Engineer: The residue that stands out at this site is an arginine, on a target loop beside strands rich in hydrophobic side chains. The target is a DUF2179 domain-containing protein from Oscillospiraceae, possibly just one domain of it, and the binder is a 65-residue minibinder.

Target: MYGMGAGKLVVIITNKSQEAAEEIGKISGRGSTAIQAMGTYTKQKKNVLLCACSSSQAYLIRNVVHRIDPGAFVMLTETSEVYGEGYIHTKV

Starting binder: NDYEIPVNAPGFSEEAKARLAELVKRLLQEIDKGFSDENRRRRNRLIRQLLRVVVKAEREVAAAQ

Here is the predicted structure of the unmutated complex.
């Protein structure tokens, strides 16, 4: 049970969701929730991982996911901490 | 864009799965608009709601085992 101390949700959109889920499990000691979404007109699949974790685990998870899939989209619950990749790239 | 979101979450209640599907759909729709300050607050609120649903569902599964 690893909801204890979970104050963050990491939302990950990646085409390498199985590899990401395996590495997330090593960091958090439990799995993530995997959701496959399909755009009804675009027919594009989006693989979404949801991982509840601590703040320190969230940064580890972001780093390992970007190593596996540099194009992955990673969002974190924001209070005053670093945003996911999408926020950072829109500032530049 | 409209999304079909089958949730594969063994042990989660049907209520939890429906709530996750709804929230993920809303989040993906906000992401499709791009990343602006205008939708940042809405994205953050959706992610916090998702966190609450996931944590509650995981606790319920753990308690049932």

How do they fit together?

Analyst: Every structure and outcome here is a computational prediction, and none comes from an assay. The arginine, target R30, forms a salt bridge with binder E58. A binder strand pairs with the target's backbone around M38 and T40, while two helices cover a hydrophobic face that includes target L9, V11, I35, F73 and M75.

Engineer: Taking this design as the baseline, what does V54I do in the binder's second helix?

Analyst: It is predicted to be neutral. Valine only grazes target L50 and A52, whereas isoleucine rests against target L9 and L50. The extra carbon seems to fit without adding much, so valine stays.

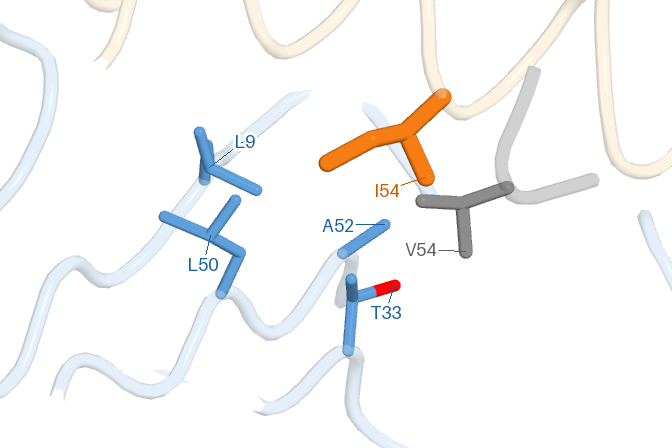
V54I near target L9, T33, L50 and A52, with the old side chain gray, the new one orange and target residues blue. Each close-up shows one of several predicted models, with close polar atoms joined by dashes; a bond that most other predictions lack is treated as absent in the text.

Engineer: And L50V, a turn earlier in that helix?

Analyst: That is predicted to impair binding and is dropped. Valine sits more closely against target L9 and L50 than leucine does, so the contacts don't explain it. Valine's weaker preference for helices may be the cost.

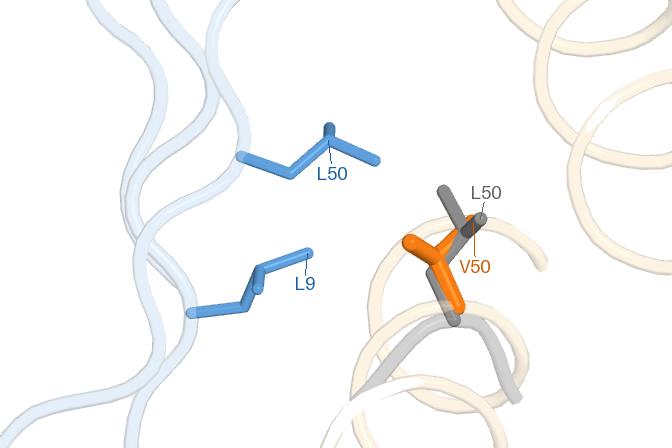
Binder L50V beside target L9 and L50.

Engineer: What about its neighbor, with L51H?

Analyst: This substitution is predicted to be beneficial and enters the baseline. Leucine lies against target G7, K8, L9 and A52. Histidine gives up A52, keeps the rest and hydrogen-bonds to the backbone of target A6. Binder L27 and I47 lose packing on target V11 and L9, respectively, but satisfying an exposed backbone group apparently outweighs that.

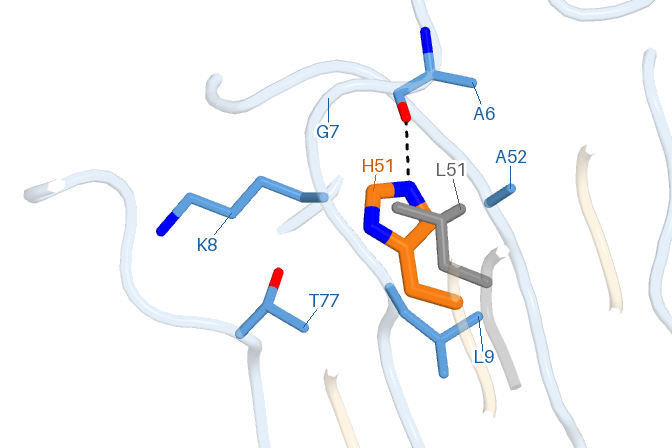
L51H among target A6, G7, K8, L9, A52 and T77.

Engineer: How does R41K fare, earlier in the same helix?

Analyst: It is predicted to be harmless, and is not kept. Both side chains are positive, and neither makes lasting contact with the target.

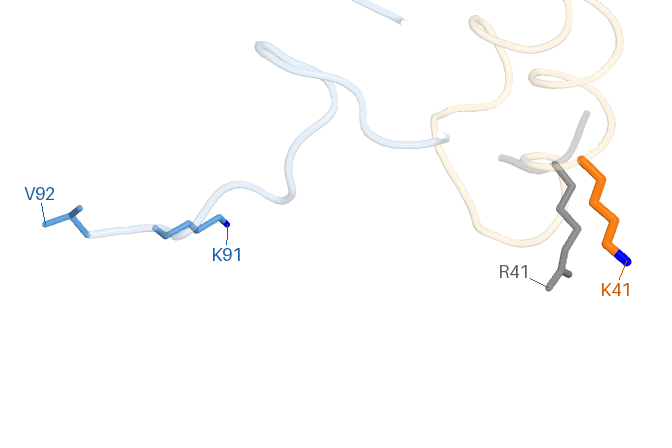
R41K with target K91 and V92.

Engineer: What happens with Y3M in the binder's strand?

Analyst: The trial is predicted to be neutral. Tyrosine covers target M38, G39 and K46, methionine only G39. Binder P6 and N8 gain backbone hydrogen bonds to target Q36 and A34, while binder D2 loses its bonds to target T40. The changes may cancel, and tyrosine remains.

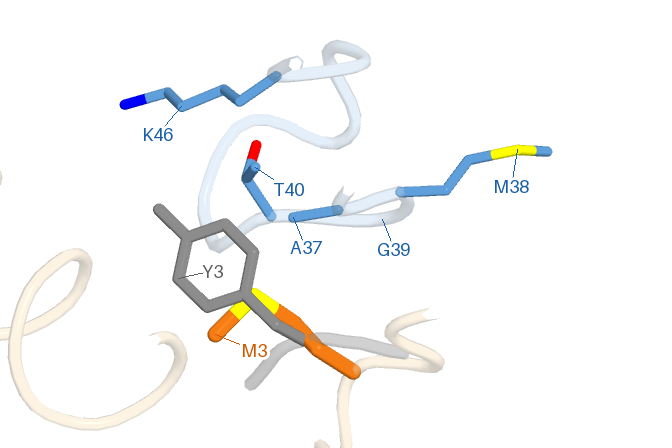
Y3M alongside target A37, M38, G39, T40 and K46.

Engineer: And N1H, at the amino terminus?

Analyst: It is predicted to leave binding about the same. Asparagine just brushes target Y41, histidine finds no stable partner, and binder Y3 slips off target M38. Those contacts seem dispensable, and the baseline stands.

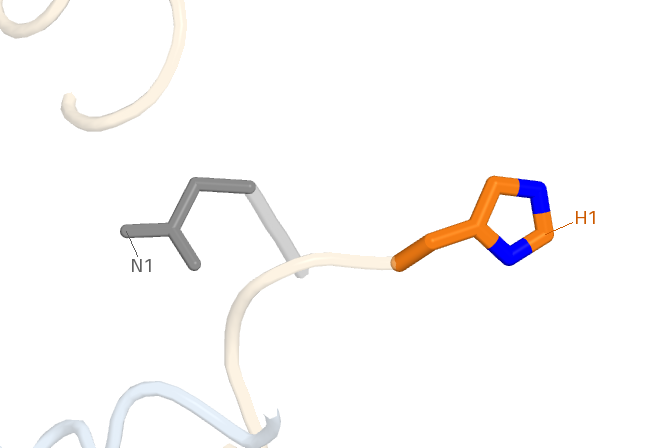
N1H, with the old binder overlaid on the new pose and no target residue near enough to draw.

Engineer: Back in the second helix, what does H51Y do?

Analyst: It is predicted to destabilize the complex, so histidine stays. Tyrosine still lies on target G7, K8 and L9, but the hydrogen bond to target A6 disappears. Both leucine and tyrosine lack that bond and trail histidine, which suggests that a well-placed polar ring atom is what counts.

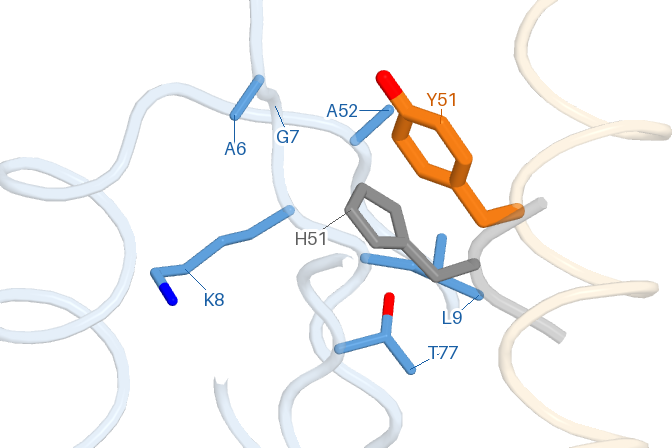
H51Y among target A6, G7, K8, L9, A52 and T77.

Engineer: What about D2S, in the loop before the strand?

Analyst: It is predicted to be neutral and is left out. Serine preserves aspartate's hydrogen bonds to target T40. These use the binder's backbone, so the negative charge appears unnecessary.

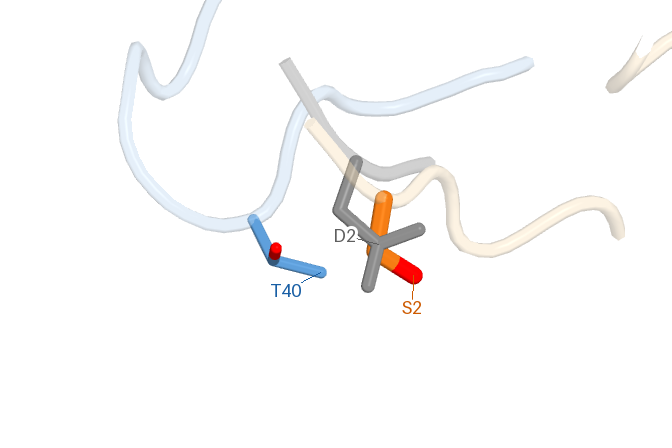
D2S next to target T40.

Engineer: How does the terminus take N1I?

Analyst: That is predicted to be deleterious, and asparagine is retained. A faint contact with target Y41 becomes a faint one with target G39, which explains little. Since histidine is tolerated, this exposed end may prefer a polar side chain.

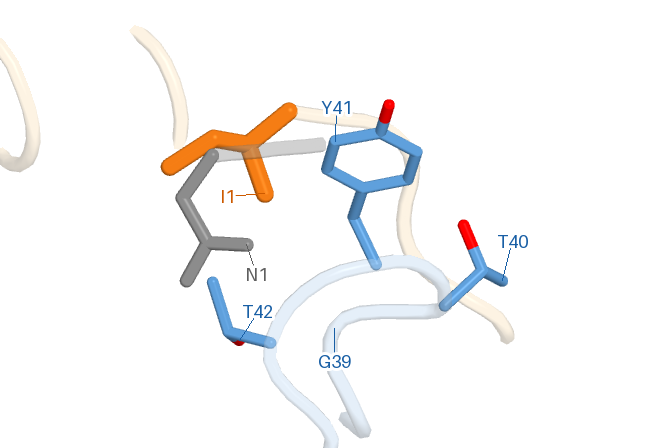
N1I near target G39, T40, Y41 and T42.

Engineer: And a larger ring in the strand, Y3W?

Analyst: Binding is predicted to be essentially unchanged. Tryptophan keeps tyrosine's contacts with target M38, G39 and K46 and spreads onto A37 and Q44. Wider coverage brings no evident reward, so it is not adopted.

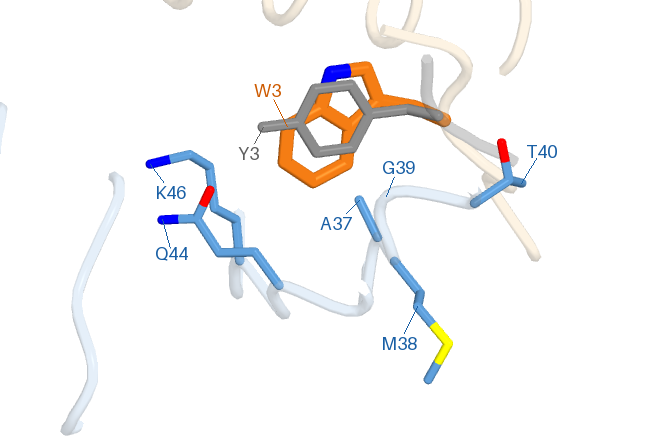
Y3W against target A37, M38, G39, T40, Q44 and K46.

Engineer: E58K reverses a charge late in the second helix. What follows?

Analyst: It is predicted to be harmless. The salt bridge to target R30 goes, but lysine hydrogen-bonds to that arginine's backbone instead. The new bond may compensate, or the bridge may be worth little. The baseline keeps glutamate.

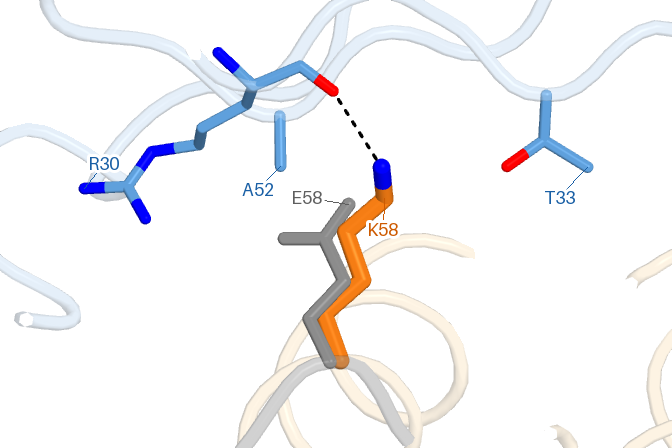
E58K with target R30, T33 and A52.

Engineer: What does L20F do in the first helix?

Analyst: It is predicted to be very harmful and is discarded. Leucine only skims target I35 and L50, while phenylalanine presses on both and on T33. Binder N1, I5 and I31 gain contacts with target T42, I35 and I13, respectively, but binder V54 loses target L50. The ring may crowd the interface or the binder's own core, though the contacts alone don't account for so large a drop.

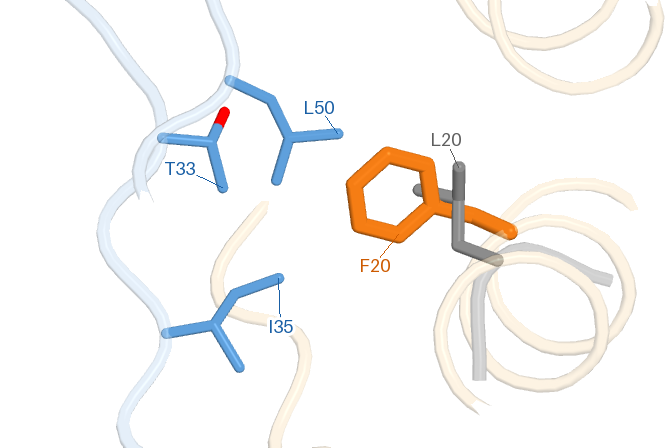
L20F facing target T33, I35 and L50.

Engineer: Returning to the strand, what about Y3I?

Analyst: This one is predicted to be neutral and is set aside. Isoleucine holds none of tyrosine's contacts, and binder D2 and E4 lose their hydrogen bonds to target T40 and M38, while binder V24 picks up target V48. It is unclear why those losses cost so little, but position 3 looks permissive.

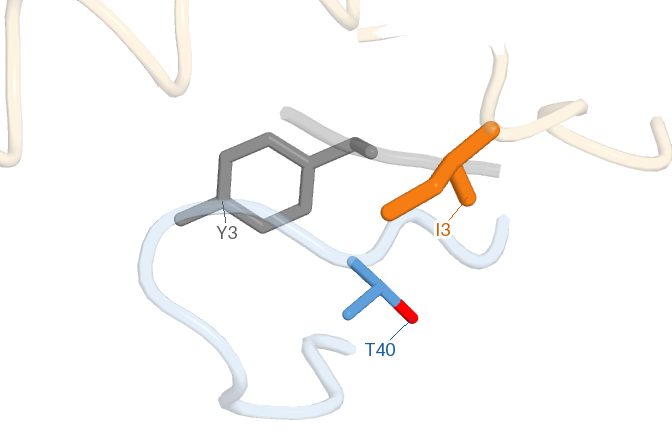
Y3I near target T40, with the old binder overlaid on the new pose.

Engineer: And I5V, further along the strand?

Analyst: It is predicted to improve binding, and valine joins H51 in the baseline. Both side chains rest on target A37, so the contacts offer no explanation. Valine keeps the beta branching that suits strands, and its smaller size may ease the fit.

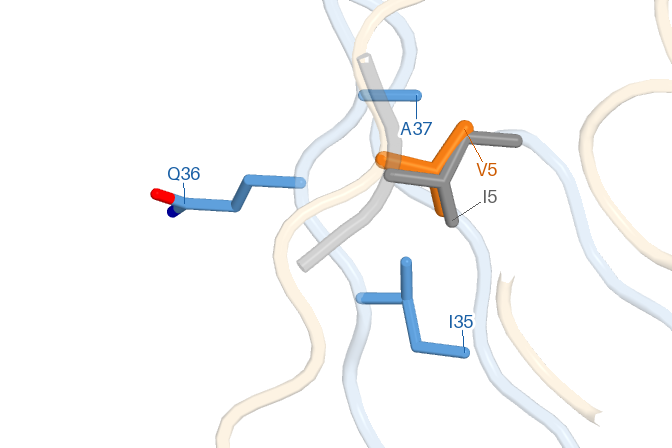
I5V beside target I35, Q36 and A37.

Engineer: What comes of D37Q, near the start of the second helix?

Analyst: Removing that charge is predicted to be neutral. Neither residue engages the target consistently, and aspartate stays.

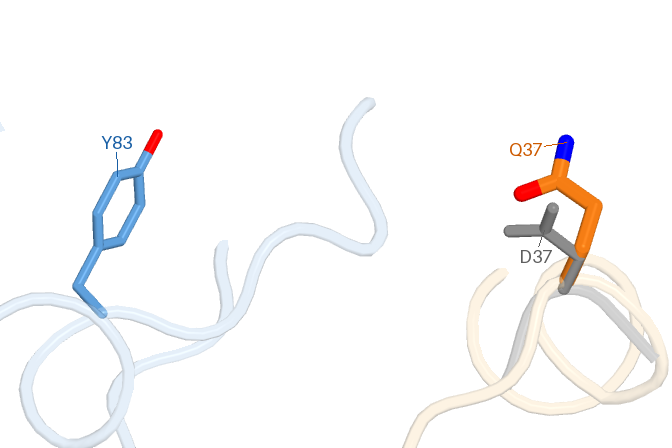
D37Q with target Y83.

Engineer: And R43I in the same helix?

Analyst: It is predicted to neither help nor harm. Arginine has no persistent target contact, and isoleucine only just reaches target M75, probably too lightly to matter. The baseline is unchanged.

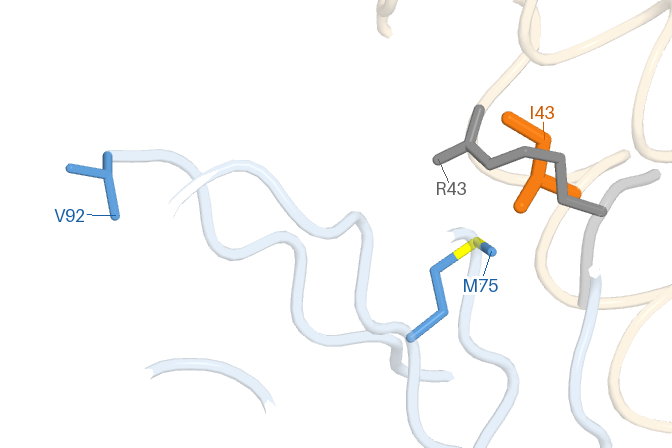
R43I near target M75 and V92.

Engineer: How about L27I in the first helix?

Analyst: The substitution is predicted to impair binding, so leucine remains. A glancing contact moves from target V11 to M75, and binder L50 settles onto target L9 and L50. As with L50V, added packing accompanies a worse result, perhaps because beta branching suits the helix poorly.

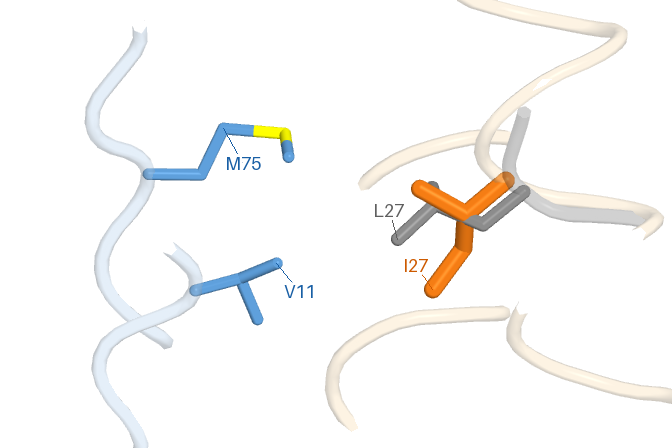
L27I with target V11 and M75.

Engineer: What does P6T do in the strand?

Analyst: It is predicted to stabilize the complex and is carried forward. Proline sits loosely by target I35 and Q36, whereas threonine pairs backbone to backbone with Q36. Binder N8 now bonds to and rests on target A34, and binder Y3 reaches target A37, although binder E4 and V5 lose packing on target T40 and A37.

Threonine favors strands and has the backbone NH that proline lacks, which plausibly helps extend the pairing. Unlike in the Y3M trial, the hydrogen bonds to target T40 survive.

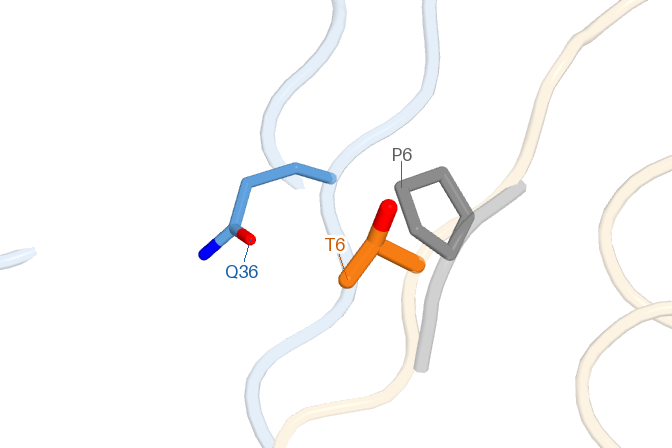
P6T opposite target Q36.

Engineer: And V5Y on that baseline?

Analyst: It is predicted to be deleterious and is not kept. Valine now only brushes target I35, Q36 and A37, while tyrosine lies on A37. Binder V24 and L28 gain target V48, and binder D32 forms a salt bridge with target K46, but binder N8 loses its packing on target A34. With valine ahead of both isoleucine and tyrosine, bulk here may disturb the strand's fit.

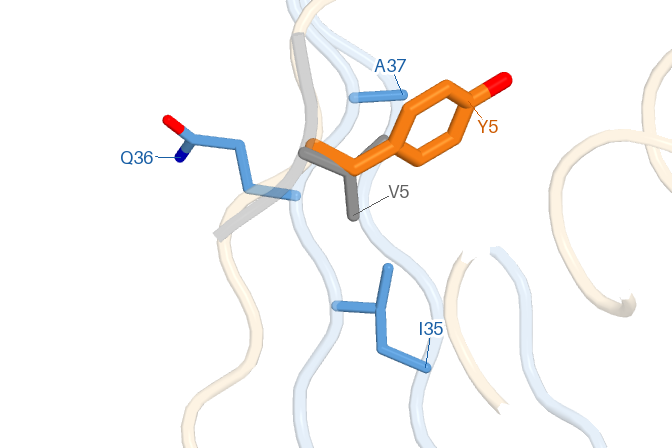
V5Y beside target I35, Q36 and A37.

Engineer: Which design comes out best overall?

Analyst: The one carrying I5V/P6T/L51H. It is predicted to bind far better than the start, and its interface is modelled with confidence.

Final binder: NDYEVTVNAPGFSEEAKARLAELVKRLLQEIDKGFSDENRRRRNRLIRQLHRVVVKAEREVAAAQ

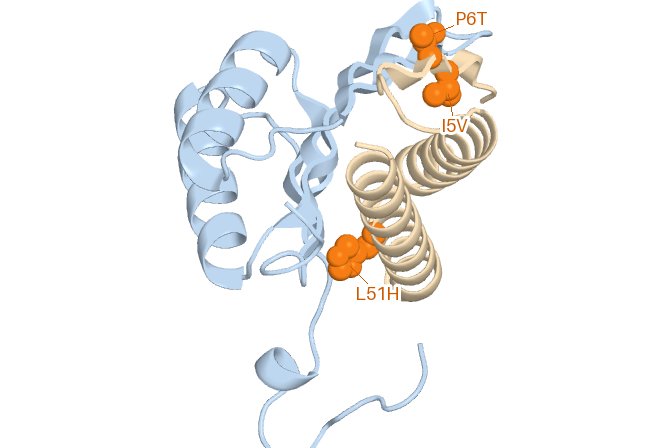
The final complex, with the target pale blue, the binder pale orange and side chains that differ from the start as orange spheres.

Engineer: So what does this target want from a binder?

Analyst: The predictions favor extended backbone pairing, with binder D2, E4, T6 and N8 bonding to target T40, M38, Q36 and A34. That strand does best with a compact valine at 5 and threonine in place of proline at 6, while positions 2 and 3 tolerate other side chains.

In the helices they favor histidine at 51, bonded to the backbone of target A6, amid hydrophobic packing: binder V24 on target I35, I31 on M75, F35 on F73, I47 on V11, M75 and T77, and V54 on L9 and L50. Polar contacts complete the site. Binder R40 and N44 engage target E78, though neither is varied here, and binder E58 meets target R30, where lysine does about as well.

They disfavor phenylalanine at binder position 20 above all, along with tyrosine at 5 or 51, isoleucine at 1, and beta-branched replacements for the leucines at 27 and 50. Extra packing alone is a poor guide here, and the predicted gains that the contacts can explain come with hydrogen bonds to the target's backbone.